Side-chain changes in an antibody Fv against a DUF5678 protein

An arginine in a loop of the target stood out in the starting model: the antibody's light chain both leaned against it and hydrogen-bonded to its backbone. The target was a DUF5678 domain-containing protein from the Patescibacteria group. All structures and binding changes described here were computed, and none was measured in the lab.

Target sequence: MTKYKKYFQEMRGANQEAFKQFRKIHDLFATDRVRYQDDFNREGQKIMEIIQEWEKRLCSRMEGGKNSVYSANLSEKFRNEIRSEFPKIDLVGVRLTFAA

Starting Fv: VH: QVQLVQSGAEVKKPGSSVKVSCKASGYTNMEQSTSWVRQAPGQGLEYLGYIAYHDGGTNYNEKFKGRVTITADKSTSTAYMELSSLRSEDTAVYYCARPSRFSFSPNDIAVWGQGTMVTVSS VL: DVVMTQSPLSLPVTLGQPASISCRSSQSLLNSNGNTMLNWFQQRPGQSPRRLIYKLSNRDSGVPDRFSGSGSGTDFTLKISRVEAEDVGVYYCMQNLYLNPTFGQGTKLEIK

The predicted pose of the binder on its target:
């Protein structure tokens, strides 16, 4: 198991209830974006704050330890794990326009 | 920090196409989006669209009516914008832009390339 | 699309004096997280735009503290407390609450 996969699992384990709640609303948002957009953004903001904190710590540990090129790529791989679980994560905080 | 370096100036005839490149160097995270914005001489900024690398998803400004295509090559950290059926009013400086380092917002615009002048004339 | 309207379009200012640029949006820019998705950019003559302010009032890294953003709802203001010669250029507001970001038409700041 790679460093970034283990780190992702640590993040989820430490924040299990928040990720469980976001999973529910994320999946509902995928079925009806207009109806669930506000709840998705609200719960998604909580998740984004957790992710950003953990990503900053991940990058800080690796940049101080070994190789800055390795730590730059690690942020990308960490985000890949997140997007694998939550394909719509990038839409958090964005209001979608729909035909009137 | 991230630097965005764009391809050189181009002179094109009406009806042809142009493809502008934008290479990210320094610290790069190809999971973040790349946006394209243009500016006609003496005029304001006009958004063209973005590409989000995760799923290859794009968002285009409808004004361009399918004339714009935005693509990316992760292996070279390079995004591309192609504009087809060029008209003289497409003469502009074309900029690429990216979000700040830890932003997830695909339409966040924080860091800009140097711009690429595209001139359309007969 | 959200229409962004700036005023004035031309702003002559005496060096050392304050300057104020207004931006109005056709719709509220407040998202459901309490963030106002309004940004300000500076474009000096012959240069690429540079972000000054994001999320209404947050200065970007390296932006002098003489620049500040404020507002609420649909009315926003960029202030420069004391204009310096290097502040000459065009200032744009932009909303990114919606997927299709839109810019104001620009305010040209000049030294008179």
């Amino acid at each position: 198991m790679t460093k970034y996969k283990k780190y992702f699992q640590e993040m989820r384990g430490a924040n299990q209830e928040a990720f469980k709640q976001f999973r529910k609303i994320h999946d509902l948002f995928a079925t009806d974006r207009v109806r669930y957009q506000d709840d998705f953004n609200r719960e998604g903001q909580k998740i984004m704050e957790i992710i950003q904190e953990w990503e900053k710590r991940l990058c800080s540990r690796m940049e101080g330890g070994k190789n800055s090129v390795y730590s730059a790529n690690l942020s990308e791989k960490f985000r890949n794990e997140i997007r694998s679980e939550f394909p719509k994560i990038d839409l958090v905080g964005v209001r979608l326009t729909f035909a009137a | 920090q991230v630097q965005l370096v764009q391809s050189g100036a181009e002179v094109k005839k009406p009806g042809s196409s142009v493809k502008v490149s934008c290479k990210a160097s320094g610290y790069t995270n190809m999971e973040q989006s790349t946006s394209w914005v243009r500016q006609a001489p003496g005029q304001g900024l006009e958004y063209l669209g973005y590409i989000a690398y995760h799923d290859g998803g794009t968002n285009y400004n409808e004004k361009f009516k399918g004339r714009v295509t935005i693509t990316a090559d992760k292996s070279t950290s390079t995004a591309y914008m192609e504009l087809s059926s060029l008209r003289s009013e497409d003469t502009a400086v074309y900029y690429c832009a990216r979000p700040s380092r830890f932003s997830f917002s695909p339409n966040d615009i924080a860091v800009w390339g140097q711009g690429t002048m595209v001139t359309v004339s007969s | 699309d959200v229409v962004m309207t700036q005023s004035p379009l031309s702003l002559p200012v005496t060096l050392g004096q304050p300057a104020s640029i207004s931006c109005r949006s056709s719709q509220s820019l407040l998202n459901s997280n309490g963030n106002t998705m309004l940004n300000w950019f500076q474009q000096r003559p012959g240069q690429s735009p540079r972000r000054l302010i994001y999320k209404l009032s947050n200065r970007d890294s390296g932006v002098p503290d003489r620049f500040s953003g404020s507002g609420s709802g649909t009315d926003f203001t960029l202030k420069i407390s004391r204009v310096e010669a290097e502040d000459v250029g065009v200032y744009y507001c932009m909303q990114n609450l919606y997927l299709n970001p839109t810019f104001g038409q620009g305010t040209k700041l000049e030294i008179k």

Antibody residues are marked HC (heavy chain) or LC (light chain) and numbered sequentially along each chain. Unmarked residues belong to the target. Each mutant was compared with its parent, the best design up to that point.

The first mutant was HC p.Tyr27His + HC p.Phe104Asp + LC p.Leu99Phe. HC Tyr27 had touched Ala72 and hydrogen-bonded to Ser75, HC Phe104 had nestled among Met48, Ile51, Arg79 and Ile89, and LC Leu99 had rested on Val94 and Leu96. The calculation strongly disfavored the combination, and no reliable pose emerged. Placing a carboxylate in a largely hydrophobic pocket was a plausible cause, though that mutation was not isolated.

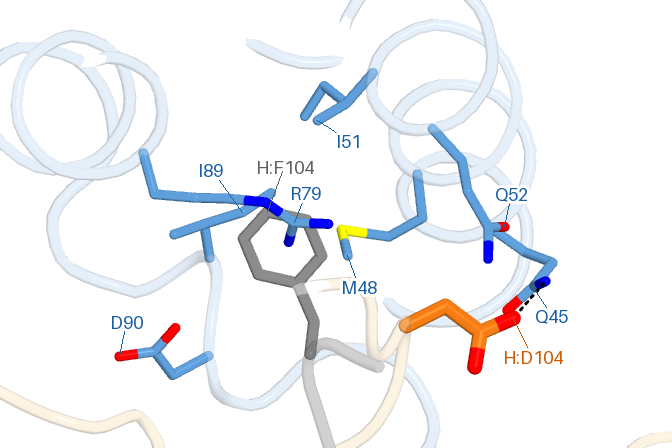
HC p.Phe104Asp near Met48, Ile51, Arg79 and Ile89, with the old side chain gray, the new one orange and target residues blue. Throughout, dashed lines are the polar contacts of just the one model drawn; only those that persist from model to model count as bonds in the text.

LC p.Leu30Val shortened a CDR-L1 residue that had only grazed Arg95. Predicted binding was essentially unchanged. Valine made no lasting contact, and LC Asn33 lost its hydrogen bond to Gln45, suggesting that neither interaction counted for much.

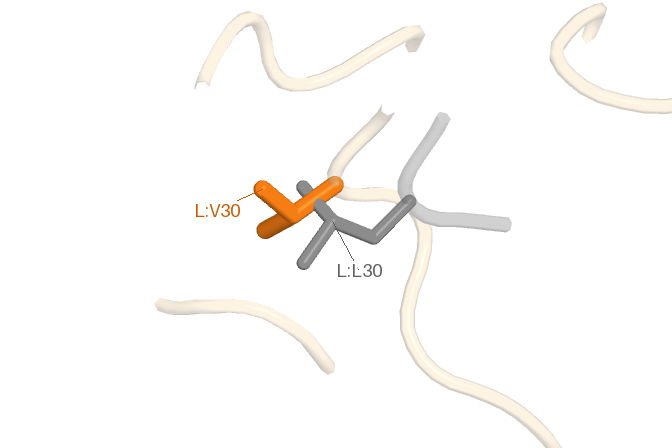
LC p.Leu30Val, with no target residue near enough to draw.

HC p.Asn29Leu replaced a CDR-H1 amide that had hydrogen-bonded to Ser75. It was expected neither to help nor to hurt. Leucine found no steady partner, so the lost bond was probably worth little.

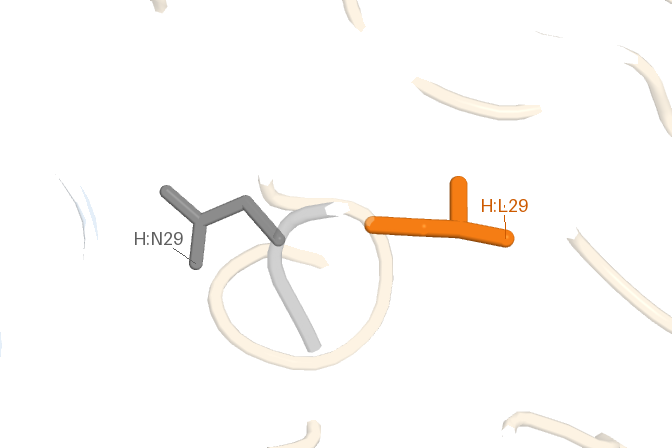
HC p.Asn29Leu, with the old binder overlaid on the new pose and no target residue in range.

In LC p.Asn33Gln + LC p.Asn35Pro + LC p.Leu97Glu, the first residue had hydrogen-bonded to Gln45 and the Asn41 backbone, the second had brushed Gln45, and the third had held Arg95 through packing and a backbone bond. The calculation showed no clear preference. LC Gln33 lay against Asn41 and Arg42, LC Pro35 still brushed Gln45, and LC Glu97 added a salt bridge to Arg95. Further hydrogen bonds to Arg95 may have offset the loss of the LC Asn33 bonds and of LC Ser32 packing on Asp38.

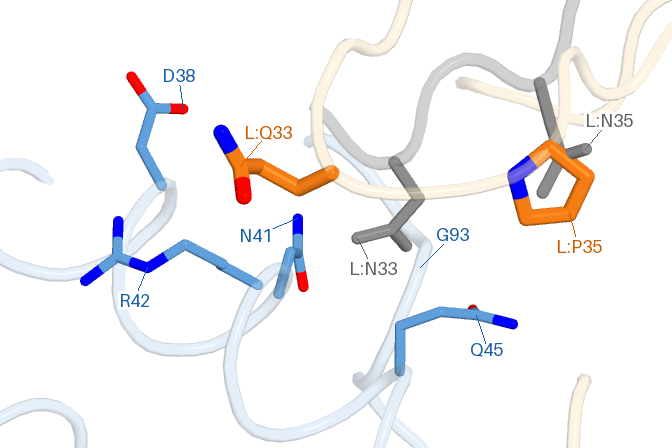
LC p.Asn33Gln + LC p.Asn35Pro beside Asp38, Asn41, Arg42 and Gln45.

HC p.His54Gln + HC p.Phe104Gln + LC p.Leu97Asp altered the residues that met Arg83, the hydrophobic pocket and Arg95, respectively. It was predicted to impair binding severely. The complex could not be modelled with confidence. As in the first mutant, a polar group had replaced the pocket's aromatic ring, making that change the likeliest, though unproven, cause.

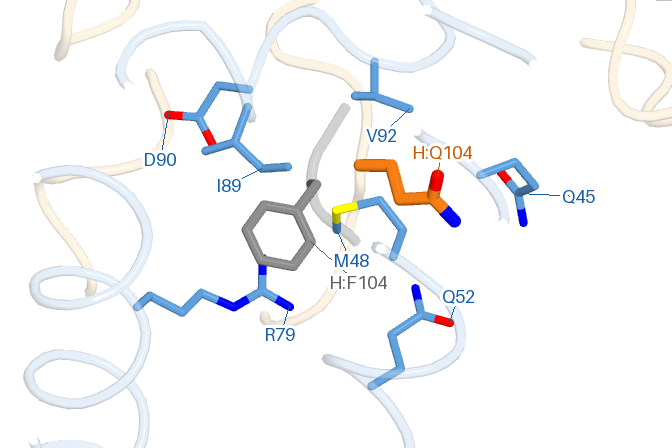
HC p.Phe104Gln with Met48, Gln52, Arg79 and Ile89.

HC p.Ser105Arg lengthened a CDR-H3 residue that had scarcely reached Asp90 and Val92. The calculation strongly favored it, and it became the parent. Arginine hydrogen-bonded to the Gly93 backbone and lay against Val94, while LC Asn31 gained a bond to the Gly93 backbone and LC Asn35 one to Gln45. A long hydrogen-bond donor apparently helped settle both chains against the target loop.

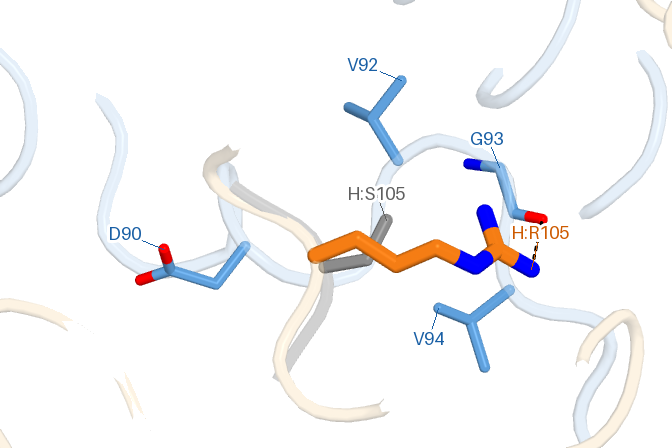
HC p.Ser105Arg alongside Asp90, Val92, Gly93 and Val94.

LC p.Tyr98Asn removed a CDR-L3 ring that had rested on Arg95 and Thr97. This was expected to hurt. Asparagine only skimmed those residues and Val94, presumably lacking the broad surface needed to cover the loop.

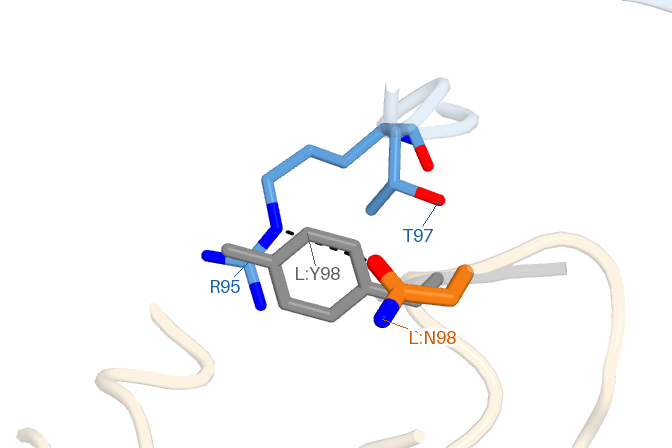
LC p.Tyr98Asn facing Arg95 and Thr97.

LC p.Asn31His exchanged an amide that had hydrogen-bonded to Asn41 and the Gly93 backbone. Binding was predicted to be greatly impaired. Histidine touched Gly93 but made neither bond, probably because its bulkier ring could not reproduce the amide's geometry.

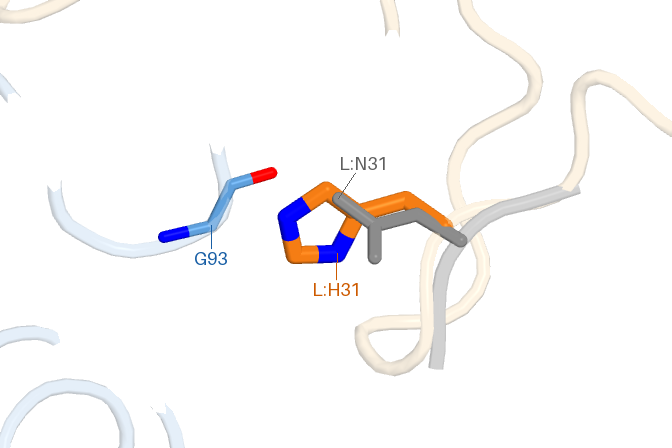
LC p.Asn31His at Gly93, with the old binder overlaid on the new pose.

LC p.Asn35Glu put a charge where asparagine had hydrogen-bonded to Gln45. It was heavily disfavored by the calculation. Glutamate kept that bond, but LC Asn31 lost its hold on Gly93. The damage may therefore have been indirect, which would fit the earlier tolerance of proline here, in a combination made before that hold existed.

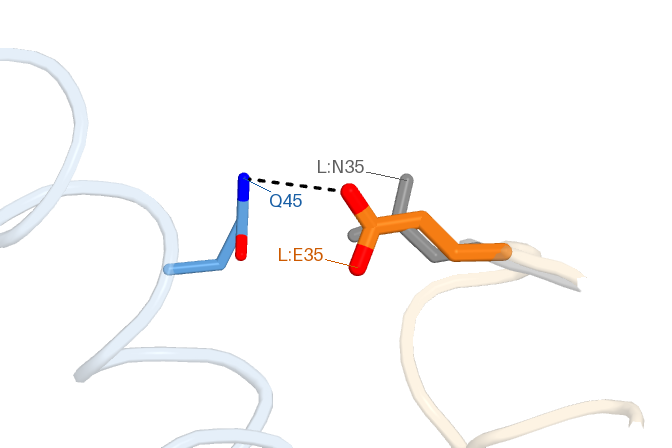
LC p.Asn35Glu next to Gln45.

HC p.Arg105Ala cut back the side chain that reached Gly93 and Val94. The mutation was expected to hurt badly. Alanine managed only a glancing contact with Asp90. Like serine, it seemed too short to engage the loop.

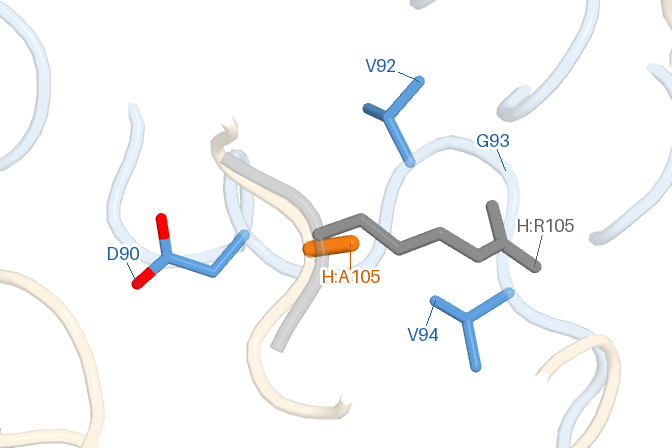
HC p.Arg105Ala with Asp90, Val92, Gly93 and Val94.

HC p.Phe104Trp enlarged the ring that now sat among Met48, Ile51, Arg79, Arg83 and Ile89. It was predicted to improve binding and was carried forward. Tryptophan retained those neighbors, reached Ile82 and hydrogen-bonded to Glu55. The indole probably filled the pocket more completely, consistent with the poor showing of mutants carrying smaller, polar residues there.

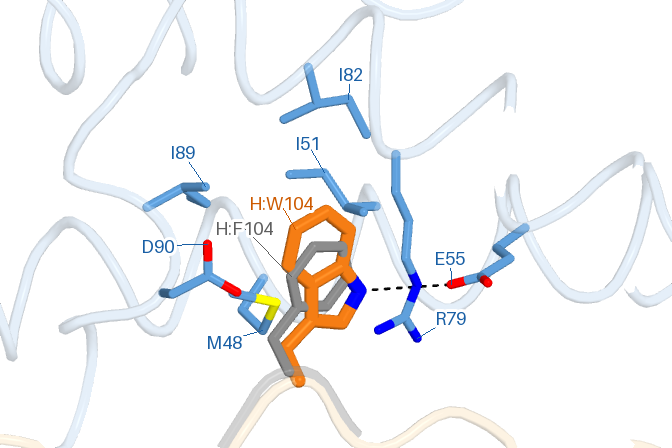
HC p.Phe104Trp among Met48, Ile51, Glu55, Arg79, Ile82 and Ile89.

HC p.Asn29Leu was tried again in this parent, where asparagine lay loosely near Glu55, Ala72, Ser75, Glu76 and Arg79. The calculation was indifferent. Leucine again had no stable contact, and the apparent cost was negligible even though other interactions lapsed, including the salt bridge from HC Glu31 to Arg83.

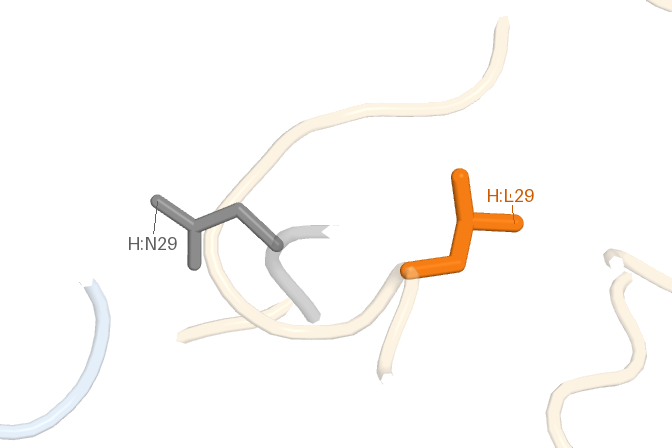
HC p.Asn29Leu, with the old binder superposed on the new pose and no target residue close enough to show.

LC p.Leu97Pro changed the residue that packed against Arg95 and paired with its backbone. Predicted binding hardly moved. Proline preserved both interactions, presumably bonding through its carbonyl, since it has no backbone NH. New CDR-L1 hydrogen bonds to Arg95 may have balanced packing lost between HC Arg105 and Val94 and between LC Leu99 and Leu96.

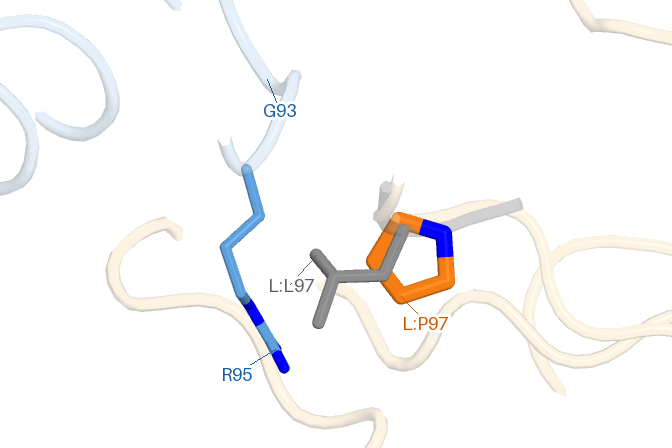
LC p.Leu97Pro near Gly93 and Arg95.

HC p.Gly57Asp + HC p.Pro106Ile + LC p.Leu30Val involved a proline that had grazed Asp90 and two residues without steady contacts. The set was expected to help, and all three mutations entered the parent. In a shifted pose, HC Asp57 formed a salt bridge with Arg33, HC Ile106 paired with the Asp90 backbone and packed against Asp90 and Leu91, and LC Val30 brushed Arg95. HC Glu31 also left the like-charged Glu76 and met Asn80. Better charge pairing and the backbone NH freed by replacing proline could both have contributed, but their shares could not be separated.

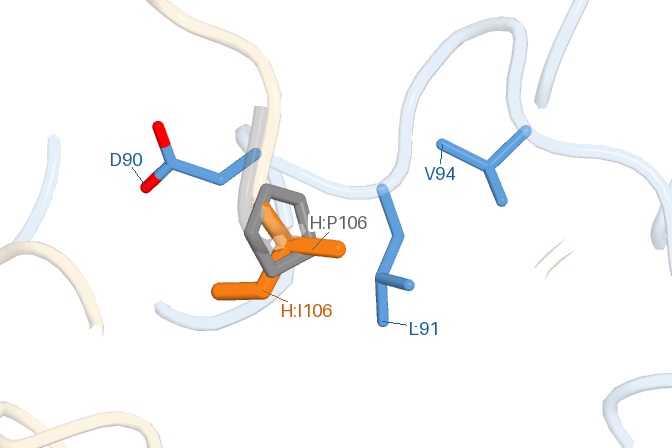
HC p.Pro106Ile by Asp90, Leu91 and Val94, with the old binder overlaid on the new pose.

Next came HC p.Gln32Asp + HC p.Asp55Asn + HC p.Ser103Gly. HC Gln32 had lightly touched Arg83, HC Asp55 had rested on Pro87 and formed a salt bridge with Lys88, and HC Ser103 had made a backbone hydrogen bond to Arg83. The calculation sharply disfavored this mutant. HC Asp32 gained a salt bridge to Arg83, HC Asn55 bonded to the Pro87 backbone, and the HC Gly103 backbone bonded to Arg79. Meanwhile HC Arg101 lost Asn73, and HC Phe102 came away from Ala72 and Glu76. Losing the Lys88 pairing or loosening CDR-H3 with glycine might have outweighed the gains.

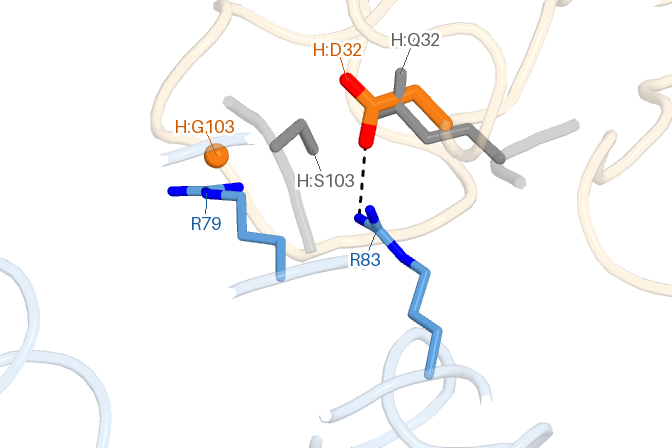
HC p.Ser103Gly + HC p.Gln32Asp with Arg79 and Arg83.

HC p.Thr28Val swapped hydroxyl for methyl in a residue that had hydrogen-bonded to Glu76. No appreciable effect on binding was predicted. Valine had no regular contact, suggesting that the bond had offered little advantage over hydration.

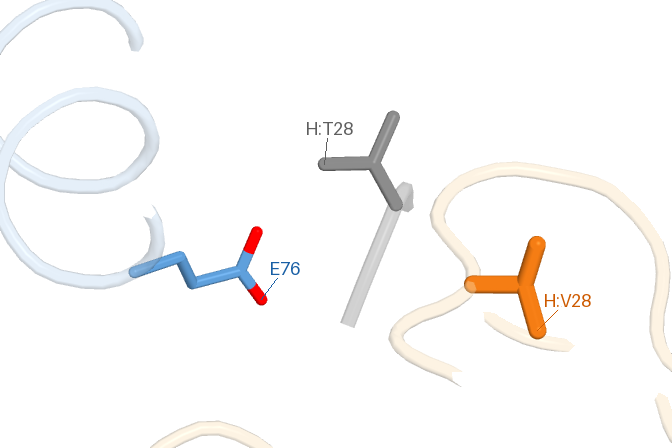
HC p.Thr28Val beside Glu76.

HC p.Phe102Lys replaced a residue whose ring had lain across Ala72, Glu76 and Arg79 and whose backbone had bonded to Arg79. It was neither favored nor disfavored by the calculation. Lysine kept only the backbone bond, while HC Asn29 lost its packing on Glu76 and HC Arg101 its bond to Asn73. The contacts did not explain this tolerance.

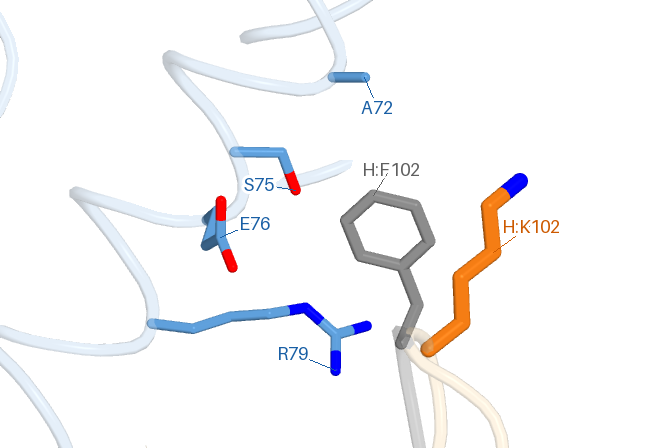
HC p.Phe102Lys near Ala72, Ser75, Glu76 and Arg79.

The best design overall carried HC p.Gly57Asp + HC p.Phe104Trp + HC p.Ser105Arg + HC p.Pro106Ile + LC p.Leu30Val. The calculation strongly favored it over the start, and its interface was modelled with confidence.

Final Fv: VH: QVQLVQSGAEVKKPGSSVKVSCKASGYTNMEQSTSWVRQAPGQGLEYLGYIAYHDGDTNYNEKFKGRVTITADKSTSTAYMELSSLRSEDTAVYYCARPSRFSWRINDIAVWGQGTMVTVSS VL: DVVMTQSPLSLPVTLGQPASISCRSSQSLVNSNGNTMLNWFQQRPGQSPRRLIYKLSNRDSGVPDRFSGSGSGTDFTLKISRVEAEDVGVYYCMQNLYLNPTFGQGTKLEIK

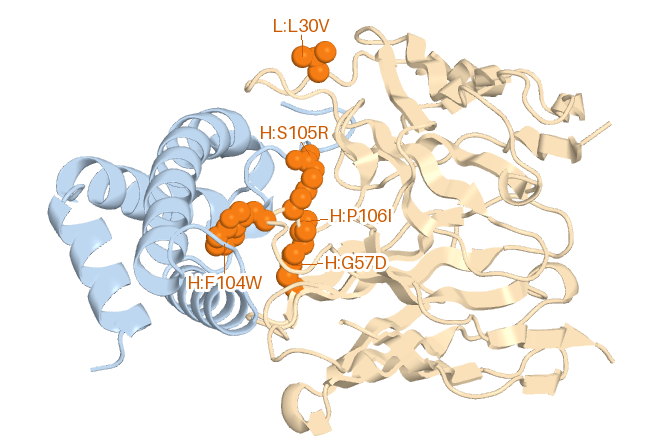
The whole final complex, with the target pale blue, the binder pale orange and side chains that differ from the start as orange spheres.

Against this target, the predictions favored an interface centered on CDR-H3: a large aromatic at HC 104 for the pocket lined by Met48, Ile51, Ile82 and Ile89, and a long donor, arginine, at HC 105 for Gly93 and Val94. In the light chain they preferred asparagine at LC 31 and LC 35, and tyrosine at LC 98 over Arg95 and Thr97. Isoleucine at HC 106 and an acid at HC 57 facing Arg33 were supported only as part of a combination.

The predictions argued against small residues at HC 105, histidine at LC 31, glutamate at LC 35 and loss of the LC 98 ring. On the weaker evidence of combined mutations, they also discouraged small polar residues at HC 104, glycine at HC 103 and removal of the acid facing Lys88. HC 28, HC 29, HC 102, LC 30 and LC 97 each tolerated substitution, and extra hydrogen bonds to Arg95 brought no net predicted gain.